# Nanobody substitutions against a Kluyvera CZB domain

The target is a CZB domain-containing protein from Kluyvera: MAWRERWLTALRENRGHDFDITQVSSDAVCQVGKWIYNEGASFANYPEYEHFRILHAKFHQCAGNIVALHQKGHFLDAFAAVSNDLMPLSEEVGLSLGALLEASQR

The starting nanobody, numbered sequentially, is: QVQLQESGGGLVQPGGSLRLSCAASGRTSSFTAYGWFRQAPGKGREFVASILVAVGSTDYTDSVKGRFTISRDNAKNTMYLQMNNLKPEDTATYYCARGDFLGFPNREEDYDHWGQGTQVTVSS

Modelled complex:
Amino acid sequence: MAWRERWLTALRENRGHDFDITQVSSDAVCQVGKWIYNEGASFANYPEYEHFRILHAKFHQCAGNIVALHQKGHFLDAFAAVSNDLMPLSEEVGLSLGALLEASQR
Amino acid sequence: QVQLQESGGGLVQPGGSLRLSCAASGRTSSFTAYGWFRQAPGKGREFVASILVAVGSTDYTDSVKGRFTISRDNAKNTMYLQMNNLKPEDTATYYCARGDFLGFPNREEDYDHWGQGTQVTVSS
Repeated sequence: MAWRERWLTALRENRGHDFDITQVSSDAVCQVGKWIYNEGASFANYPEYEHFRILHAKFHQCAGNIVALHQKGHFLDAFAAVSNDLMPLSEEVGLSLGALLEASQR
Repeated sequence: QVQLQESGGGLVQPGGSLRLSCAASGRTSSFTAYGWFRQAPGKGREFVASILVAVGSTDYTDSVKGRFTISRDNAKNTMYLQMNNLKPEDTATYYCARGDFLGFPNREEDYDHWGQGTQVTVSS
């Protein structure tokens, strides 16, 4: 995923200050986030929608916390959270979107 | 290897229309997003429109809302940008780009594959 490569590269190169924590923490500004709060709201009757929305919000909260750690100079903690928290969350978000799309087609 | 090829650019008078195409080779998944960006002489590359494959969700920069429509042909792995009511300010090289569902639509750095560009000139 391109965003992951951009993110990891910027953090490794000590460019964490290039991120806006408010934007990174928001679950409404990425590609799927814009969908969740617009056309995606029509899926609110599926339990999979709320589950996906919550996981996606947790992913962005995690991303924001990692940027905050990196900007404060807590580099080891930031990189550990990428591996231990952000990457597993990104995978769960993808699986939950797939489950929502599958449920919506039945 | 993903390759993107734009077509459909040209010279058009103000008020006219063009349809740009972006043919994608390689796999497109439900998690794929496609975008159109443009670059006018002396300016940086700016966001125009995006589409998220899984759900057909679209986004547009404000200056093109109501005039431009991004769409996808599900069968042909081809994205389109329908441009109506063209203005001289729309003159630019237009680029197709590929990213993913977690990228920001308007951040070119969140797109990992780019086409070569097609020129659109709106003569005043």

All structures and effects come from comparing computed models, not from measurement.

## Trial 1: L52I+A54Y

Problem: How does L52I+A54Y, in CDR2, compare with the starting design?

Solution: Predicted affinity decreases sharply. Binder L52 originally rests against target V32, and A54 grazes target L101; the variant has no reliable pose. Altered branching or the bulky tyrosine could be responsible. The starting sequence remains the working design.

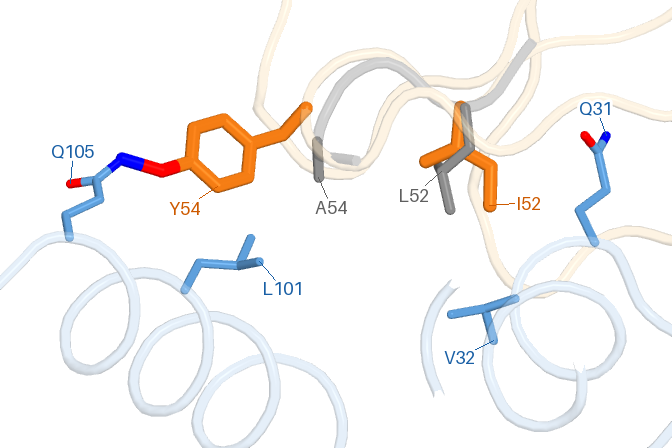
L52I+A54Y near target Q31, V32, L101 and Q105, with old side chains gray, new ones orange and target residues blue. Each close-up shows one of several predicted models, with close polar atoms joined by dashes; only those that persist from model to model count as bonds in the text.

## Trial 2: S30T+D110A

Problem: What does S30T+D110A, spanning CDR1 and CDR3, do?

Solution: The pair is computed to be unfavorable and is dropped. Binder S30 hardly reaches target L101, whereas D110 lies against target W3 and forms a salt bridge with target R6. No dependable pose emerges. Losing the charge is a plausible cause, though the pair does not isolate it.

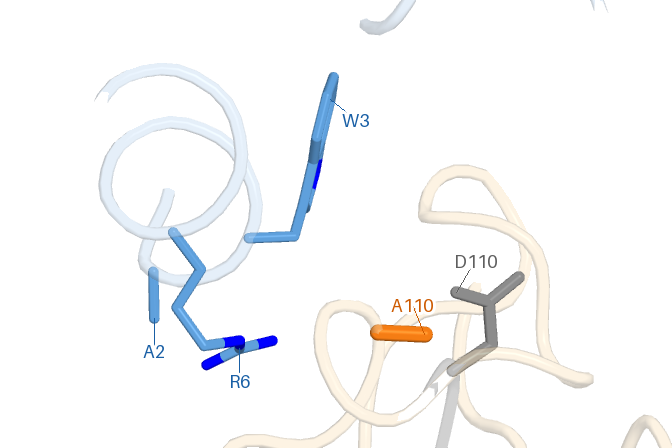
D110A with target A2, W3 and R6.

## Trial 3: V55L+T58Y

Problem: How does CDR2 respond to V55L+T58Y?

Solution: Predicted affinity is essentially unchanged, so the working design stays. Binder L55 keeps valine's contact with target W35 and adds V32, while position 58 remains peripheral. Binder S57 gains hydrogen bonds to target Q31, but contacts from binder A33, D59 and D100 disappear, perhaps offsetting the gains.

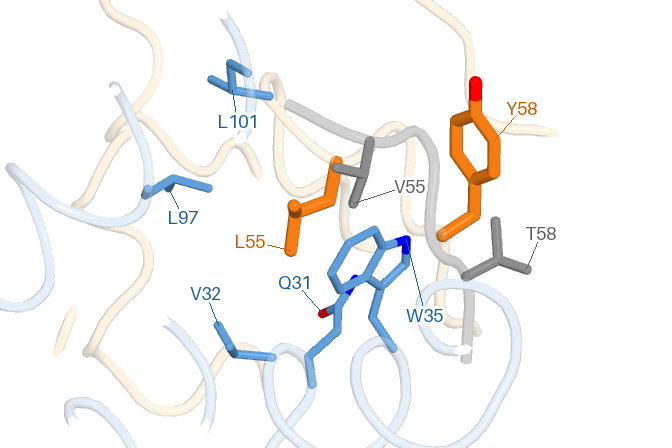
V55L+T58Y with target Q31, V32 and W35.

## Trial 4: S30R+F31N

Problem: What follows from S30R+F31N in CDR1?

Solution: This variant is predicted to bind more tightly and becomes the working design. Unlike the short serine, binder R30 lies along target G98 and L101 and forms a salt bridge with target E102. Binder N31 gives up phenylalanine's packing against target G94 and L97, while binder A54 now meets L97. Arginine's reach may explain the gain, but neither substitution is tested alone.

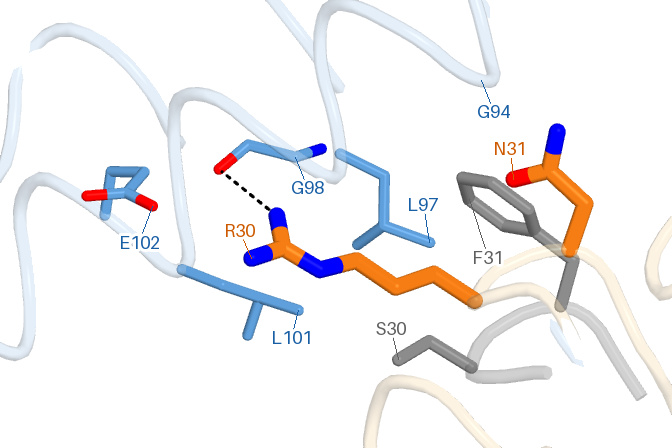
S30R+F31N with target G94, L97, G98, L101 and E102.

## Trial 5: L52N

Problem: What happens when L52N places an amide in CDR2?

Solution: The calculation strongly disfavors it, and leucine stays. Binder L52 nestles against target Q31 and V32; with asparagine, the model cannot place the nanobody reliably. A polar group probably makes a poor cover for the nonpolar valine.

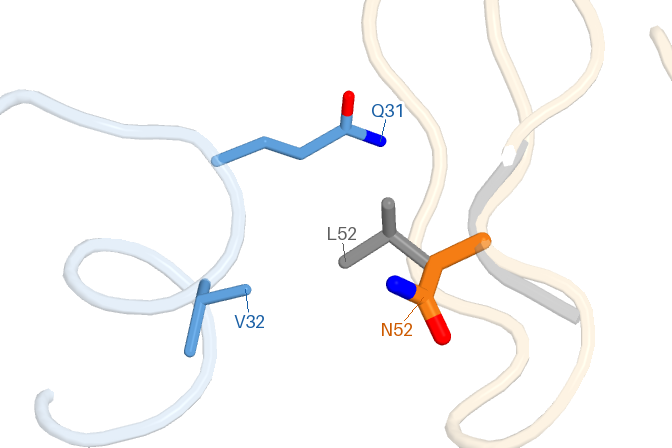
L52N overlaid on the earlier pose, with target Q31 and V32.

## Trial 6: D59Y

Problem: How does D59Y, in CDR2, affect the prediction?

Solution: It is predicted to impair binding severely and is discarded. Binder D59 touches target Q31 and forms a salt bridge with target K34. The variant's pose is uncertain. Tyrosine removes the complementary charge and adds bulk, and either could matter.

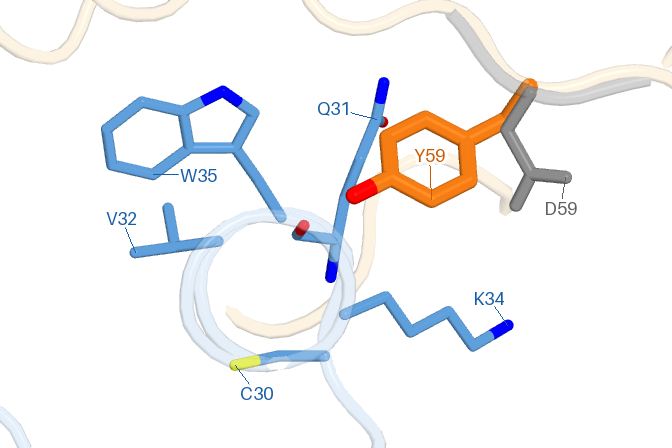
D59Y overlaid on the earlier pose, with target Q31, K34 and W35.

## Trial 7: D100Y+F101N

Problem: What is the effect of D100Y+F101N in CDR3?

Solution: The variant is predicted to bind far more weakly and is set aside. Binder D100 hydrogen-bonds to target W3, and F101 covers target V32, V93, G94 and L97. No convincing pose remains. Asparagine seems ill suited to that hydrophobic patch, although the tyrosine may share responsibility.

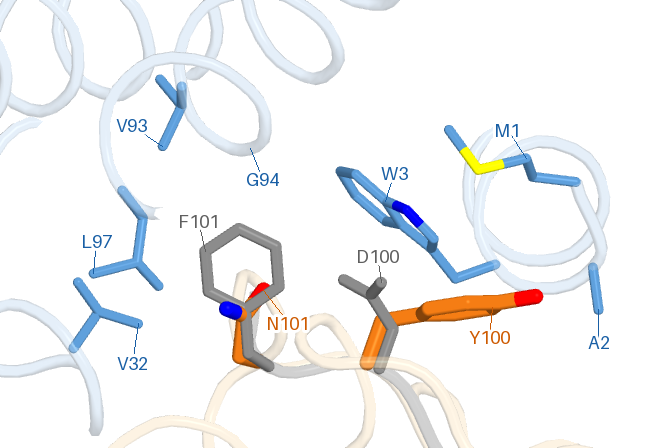
D100Y+F101N with target W3, V32, V93, G94 and L97.

## Trial 8: V55P+F104R

Problem: How does V55P+F104R, spanning CDR2 and CDR3, fare?

Solution: The pair is computed to be highly unfavorable and is not kept. Binder V55 leans on target W35 and F104 on target C30, but the variant finds no settled pose. Proline might distort CDR2, or arginine might be repelled by nearby target R6.

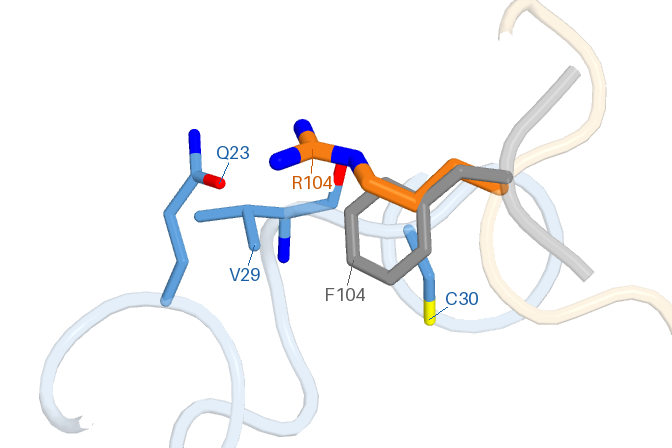
F104R overlaid on the earlier pose, with target Q23, V29 and C30.

## Trial 9: L52T

Problem: What does the smaller side chain of L52T do in CDR2?

Solution: Predicted affinity decreases steeply, so leucine remains. No trustworthy pose replaces the one in which binder L52 meets target Q31 and V32. Together with L52N, this suggests that small polar residues cannot supply the nonpolar surface needed here.

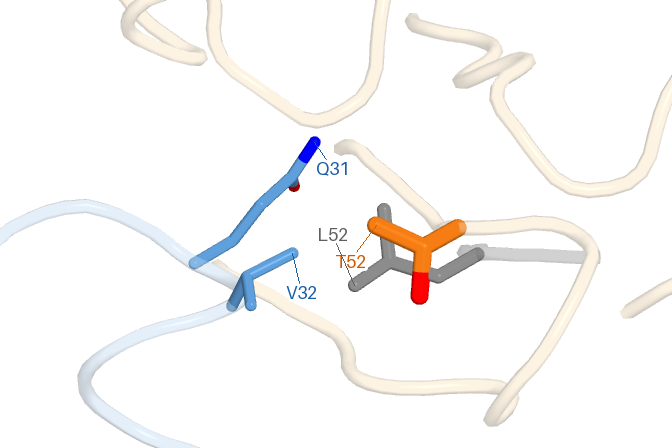
L52T with target Q31 and V32.

## Trial 10: F104N

Problem: What results from exchanging a CDR3 ring for an amide with F104N?

Solution: F104N is predicted to improve binding and joins the working design. Phenylalanine's contact with target C30 disappears, and asparagine only brushes target R6, but binder L102 gains packing against target V93. Removing the ring may let the loop seat more closely.

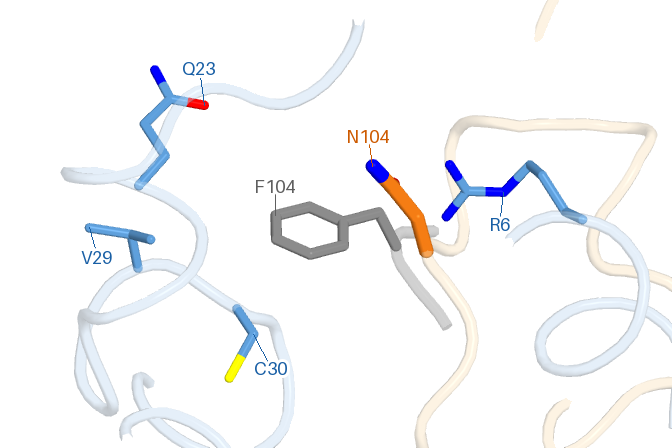
F104N with target R6, Q23, V29 and C30.

## Trial 11: D110W

Problem: How does the large aromatic side chain of D110W fare in CDR3?

Solution: It is predicted to impair binding greatly, and aspartate stays. Binder D110 fits against target W3 and pairs with the positive charge of target R6. Tryptophan cannot form that salt bridge and may crowd the site; its pose is unresolved.

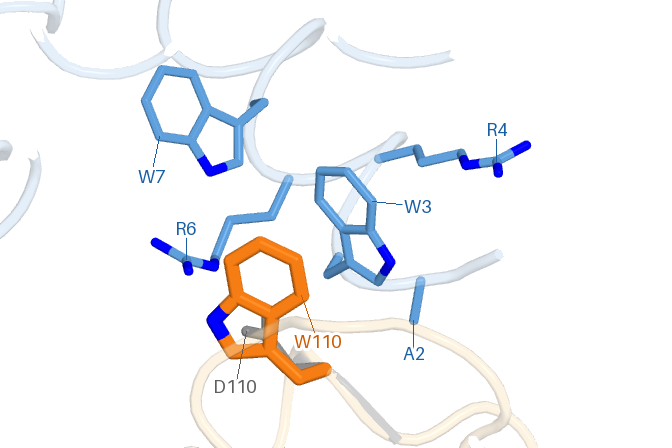
D110W overlaid on the earlier pose, with target A2, W3 and R6.

## Trial 12: R107S

Problem: What does removing a CDR3 charge with R107S do?

Solution: The calculation is roughly indifferent, and the working design keeps arginine. Binder R107 lies against target R6 despite their like charges, whereas serine scarcely reaches it. Binder D112 also loses contact with target M1. Reduced repulsion may balance the lost packing.

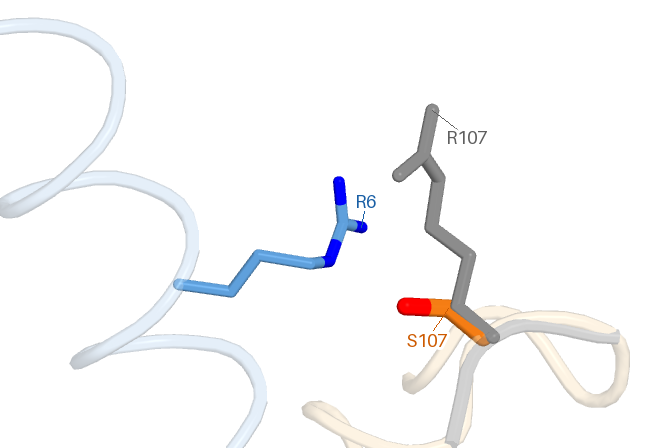
R107S with target R6.

## Trial 13: P105L

Problem: What is the effect of P105L in CDR3?

Solution: Predicted affinity increases, and L105 enters the working design. Both proline and leucine rest against target Q31, so the contacts do not explain the gain. A freer backbone or a snugger side chain is possible.

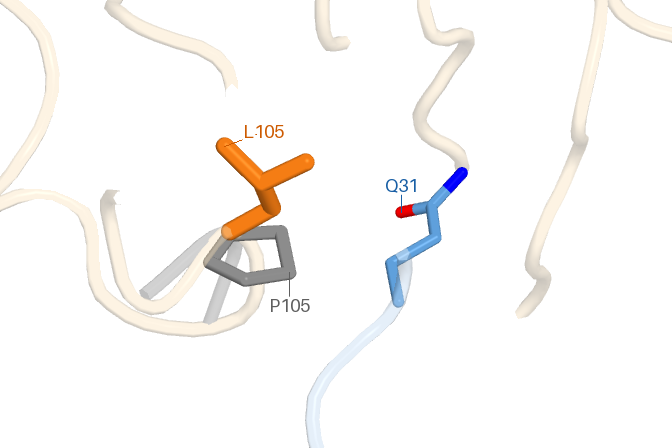
P105L with target Q31.

## Trial 14: N104F+R107S

Problem: How does N104F+R107S, in CDR3, compare with the working design?

Solution: It is predicted to bind more weakly and is not adopted. The restored ring meets target V29 and C30, but binder S107 has no stable contact, and D110 loses its packing against target W3 and R6. Since R107S alone is neutral in trial 12, the ring is the likelier cause, perhaps by shifting the loop.

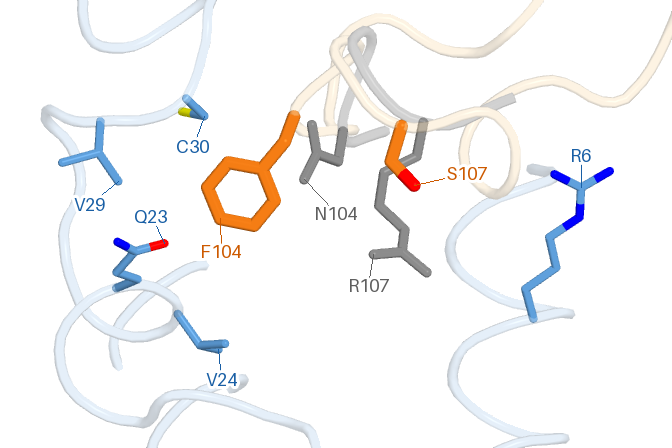
N104F+R107S with target R6, V29 and C30.

## Trial 15: L52I

Problem: What does L52I do on its own in CDR2?

Solution: Predicted affinity holds about steady, and leucine is retained. Isoleucine preserves the contacts with target Q31 and V32, consistent with a need for a sizeable aliphatic residue. Elsewhere, binder F101 gains target F52, while the D59 salt bridge and D100 hydrogen bond are lost. This points to A54Y as the liability in trial 1, although the background differs.

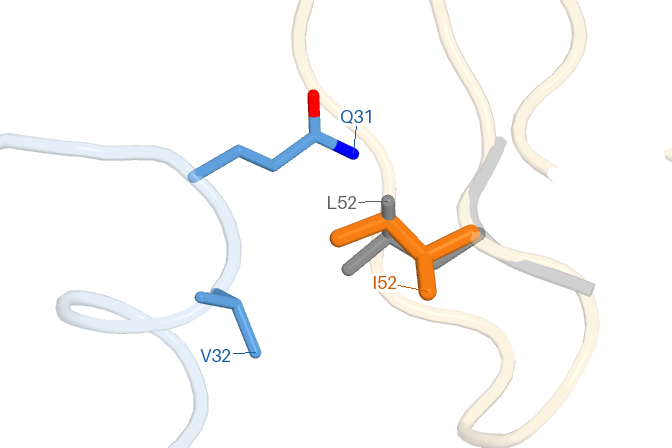
L52I with target Q31 and V32.

## Trial 16: N31D

Problem: What happens when N31D adds a negative charge to CDR1?

Solution: It is computed to be about neutral and is not carried forward. Asparagine and aspartate both merely skim target G94, which offers no charged side chain, so the exchange probably has little to act on.

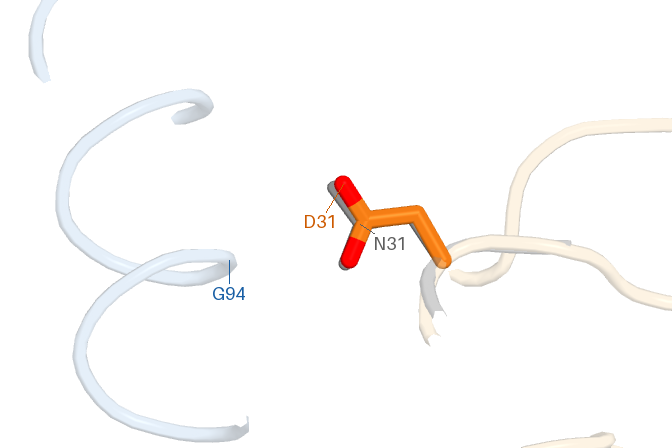
N31D with target G94.

## Trial 17: D110V

Problem: How does the compact, nonpolar substitution D110V fare in CDR3?

Solution: It is heavily disfavored by the calculation, so aspartate remains. Valine loses the salt bridge with target R6 and only grazes target W3. Binder S57 and D100 also lose their hydrogen bonds to target Q31 and W3, respectively, suggesting that the charge pair steadies the wider interface.

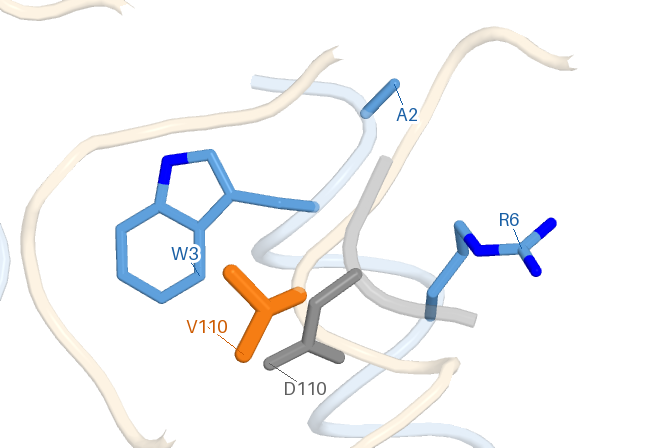
D110V with target A2, W3 and R6.

## Trial 18: D110I

Problem: What does the longer side chain of D110I do at the same position?

Solution: This variant is predicted to bind much more weakly and is dropped. Isoleucine keeps the packing against target W3, yet the salt bridge with target R6 and the same two hydrogen bonds vanish. Every replacement tried here removes the negative charge, and packing apparently cannot compensate.

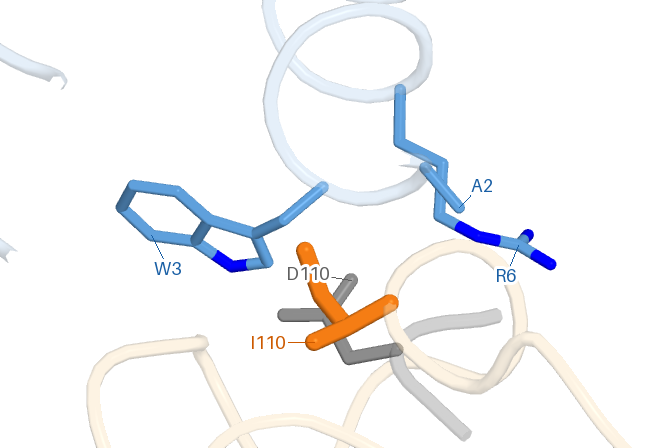
D110I with target A2, W3 and R6.

## Trial 19: T58L

Problem: What is the effect of T58L in CDR2?

Solution: Predicted affinity hardly moves, and threonine stays. Either side chain makes only glancing contact with target Q31. As with tyrosine in trial 3, the position seems too peripheral to matter much.

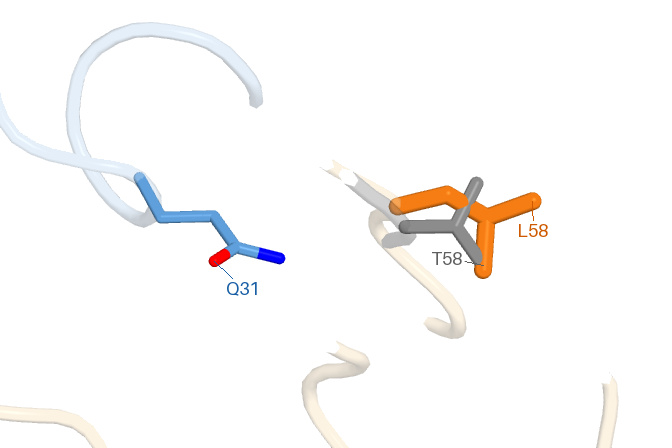
T58L with target Q31.

## The resulting design

The best design carries S30R+F31N+F104N+P105L. It has a confidently modelled interface and is predicted to bind far more tightly than the starting nanobody.

Its sequence is: QVQLQESGGGLVQPGGSLRLSCAASGRTSRNTAYGWFRQAPGKGREFVASILVAVGSTDYTDSVKGRFTISRDNAKNTMYLQMNNLKPEDTATYYCARGDFLGNLNREEDYDHWGQGTQVTVSS

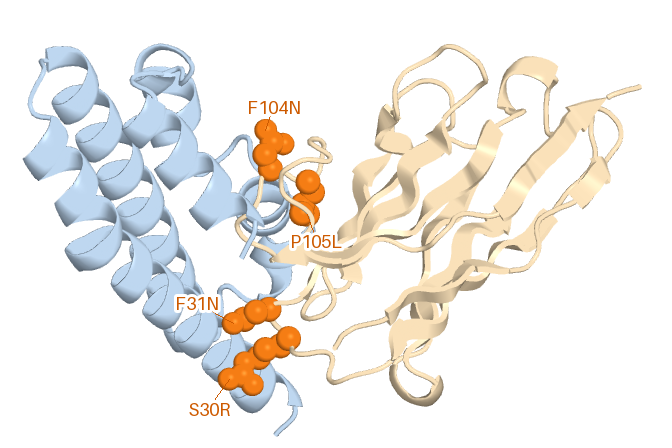
The whole final complex, with the target pale blue, the binder pale orange and side chains that differ from the start as orange spheres.

## What this target wants from a binder

The predictions favor nonpolar cover for a largely helical surface, flanked by complementary charges. Binder F101 and L102 cover the patch around target V32, F59, V93 and L97, while position 52 needs leucine or isoleucine against target Q31 and V32. Valine or leucine at binder position 55 meets target W35. Binder D110 and D59 pair with target R6 and K34, and binder S50, S57 and D100 supply hydrogen bonds.

The calculations also favor binder R30 together with N31, leucine over proline at 105, and asparagine over phenylalanine at 104, even though the ring touches more of the target. Binder positions 31, 58 and 107 tolerate the alternatives tried.

The predictions argue against small polar residues at binder position 52, uncharged replacements for D110, and tyrosine at 59. A54Y is also suspect, while D100Y+F101N and V55P+F104R are disfavored as pairs whose individual effects remain unknown.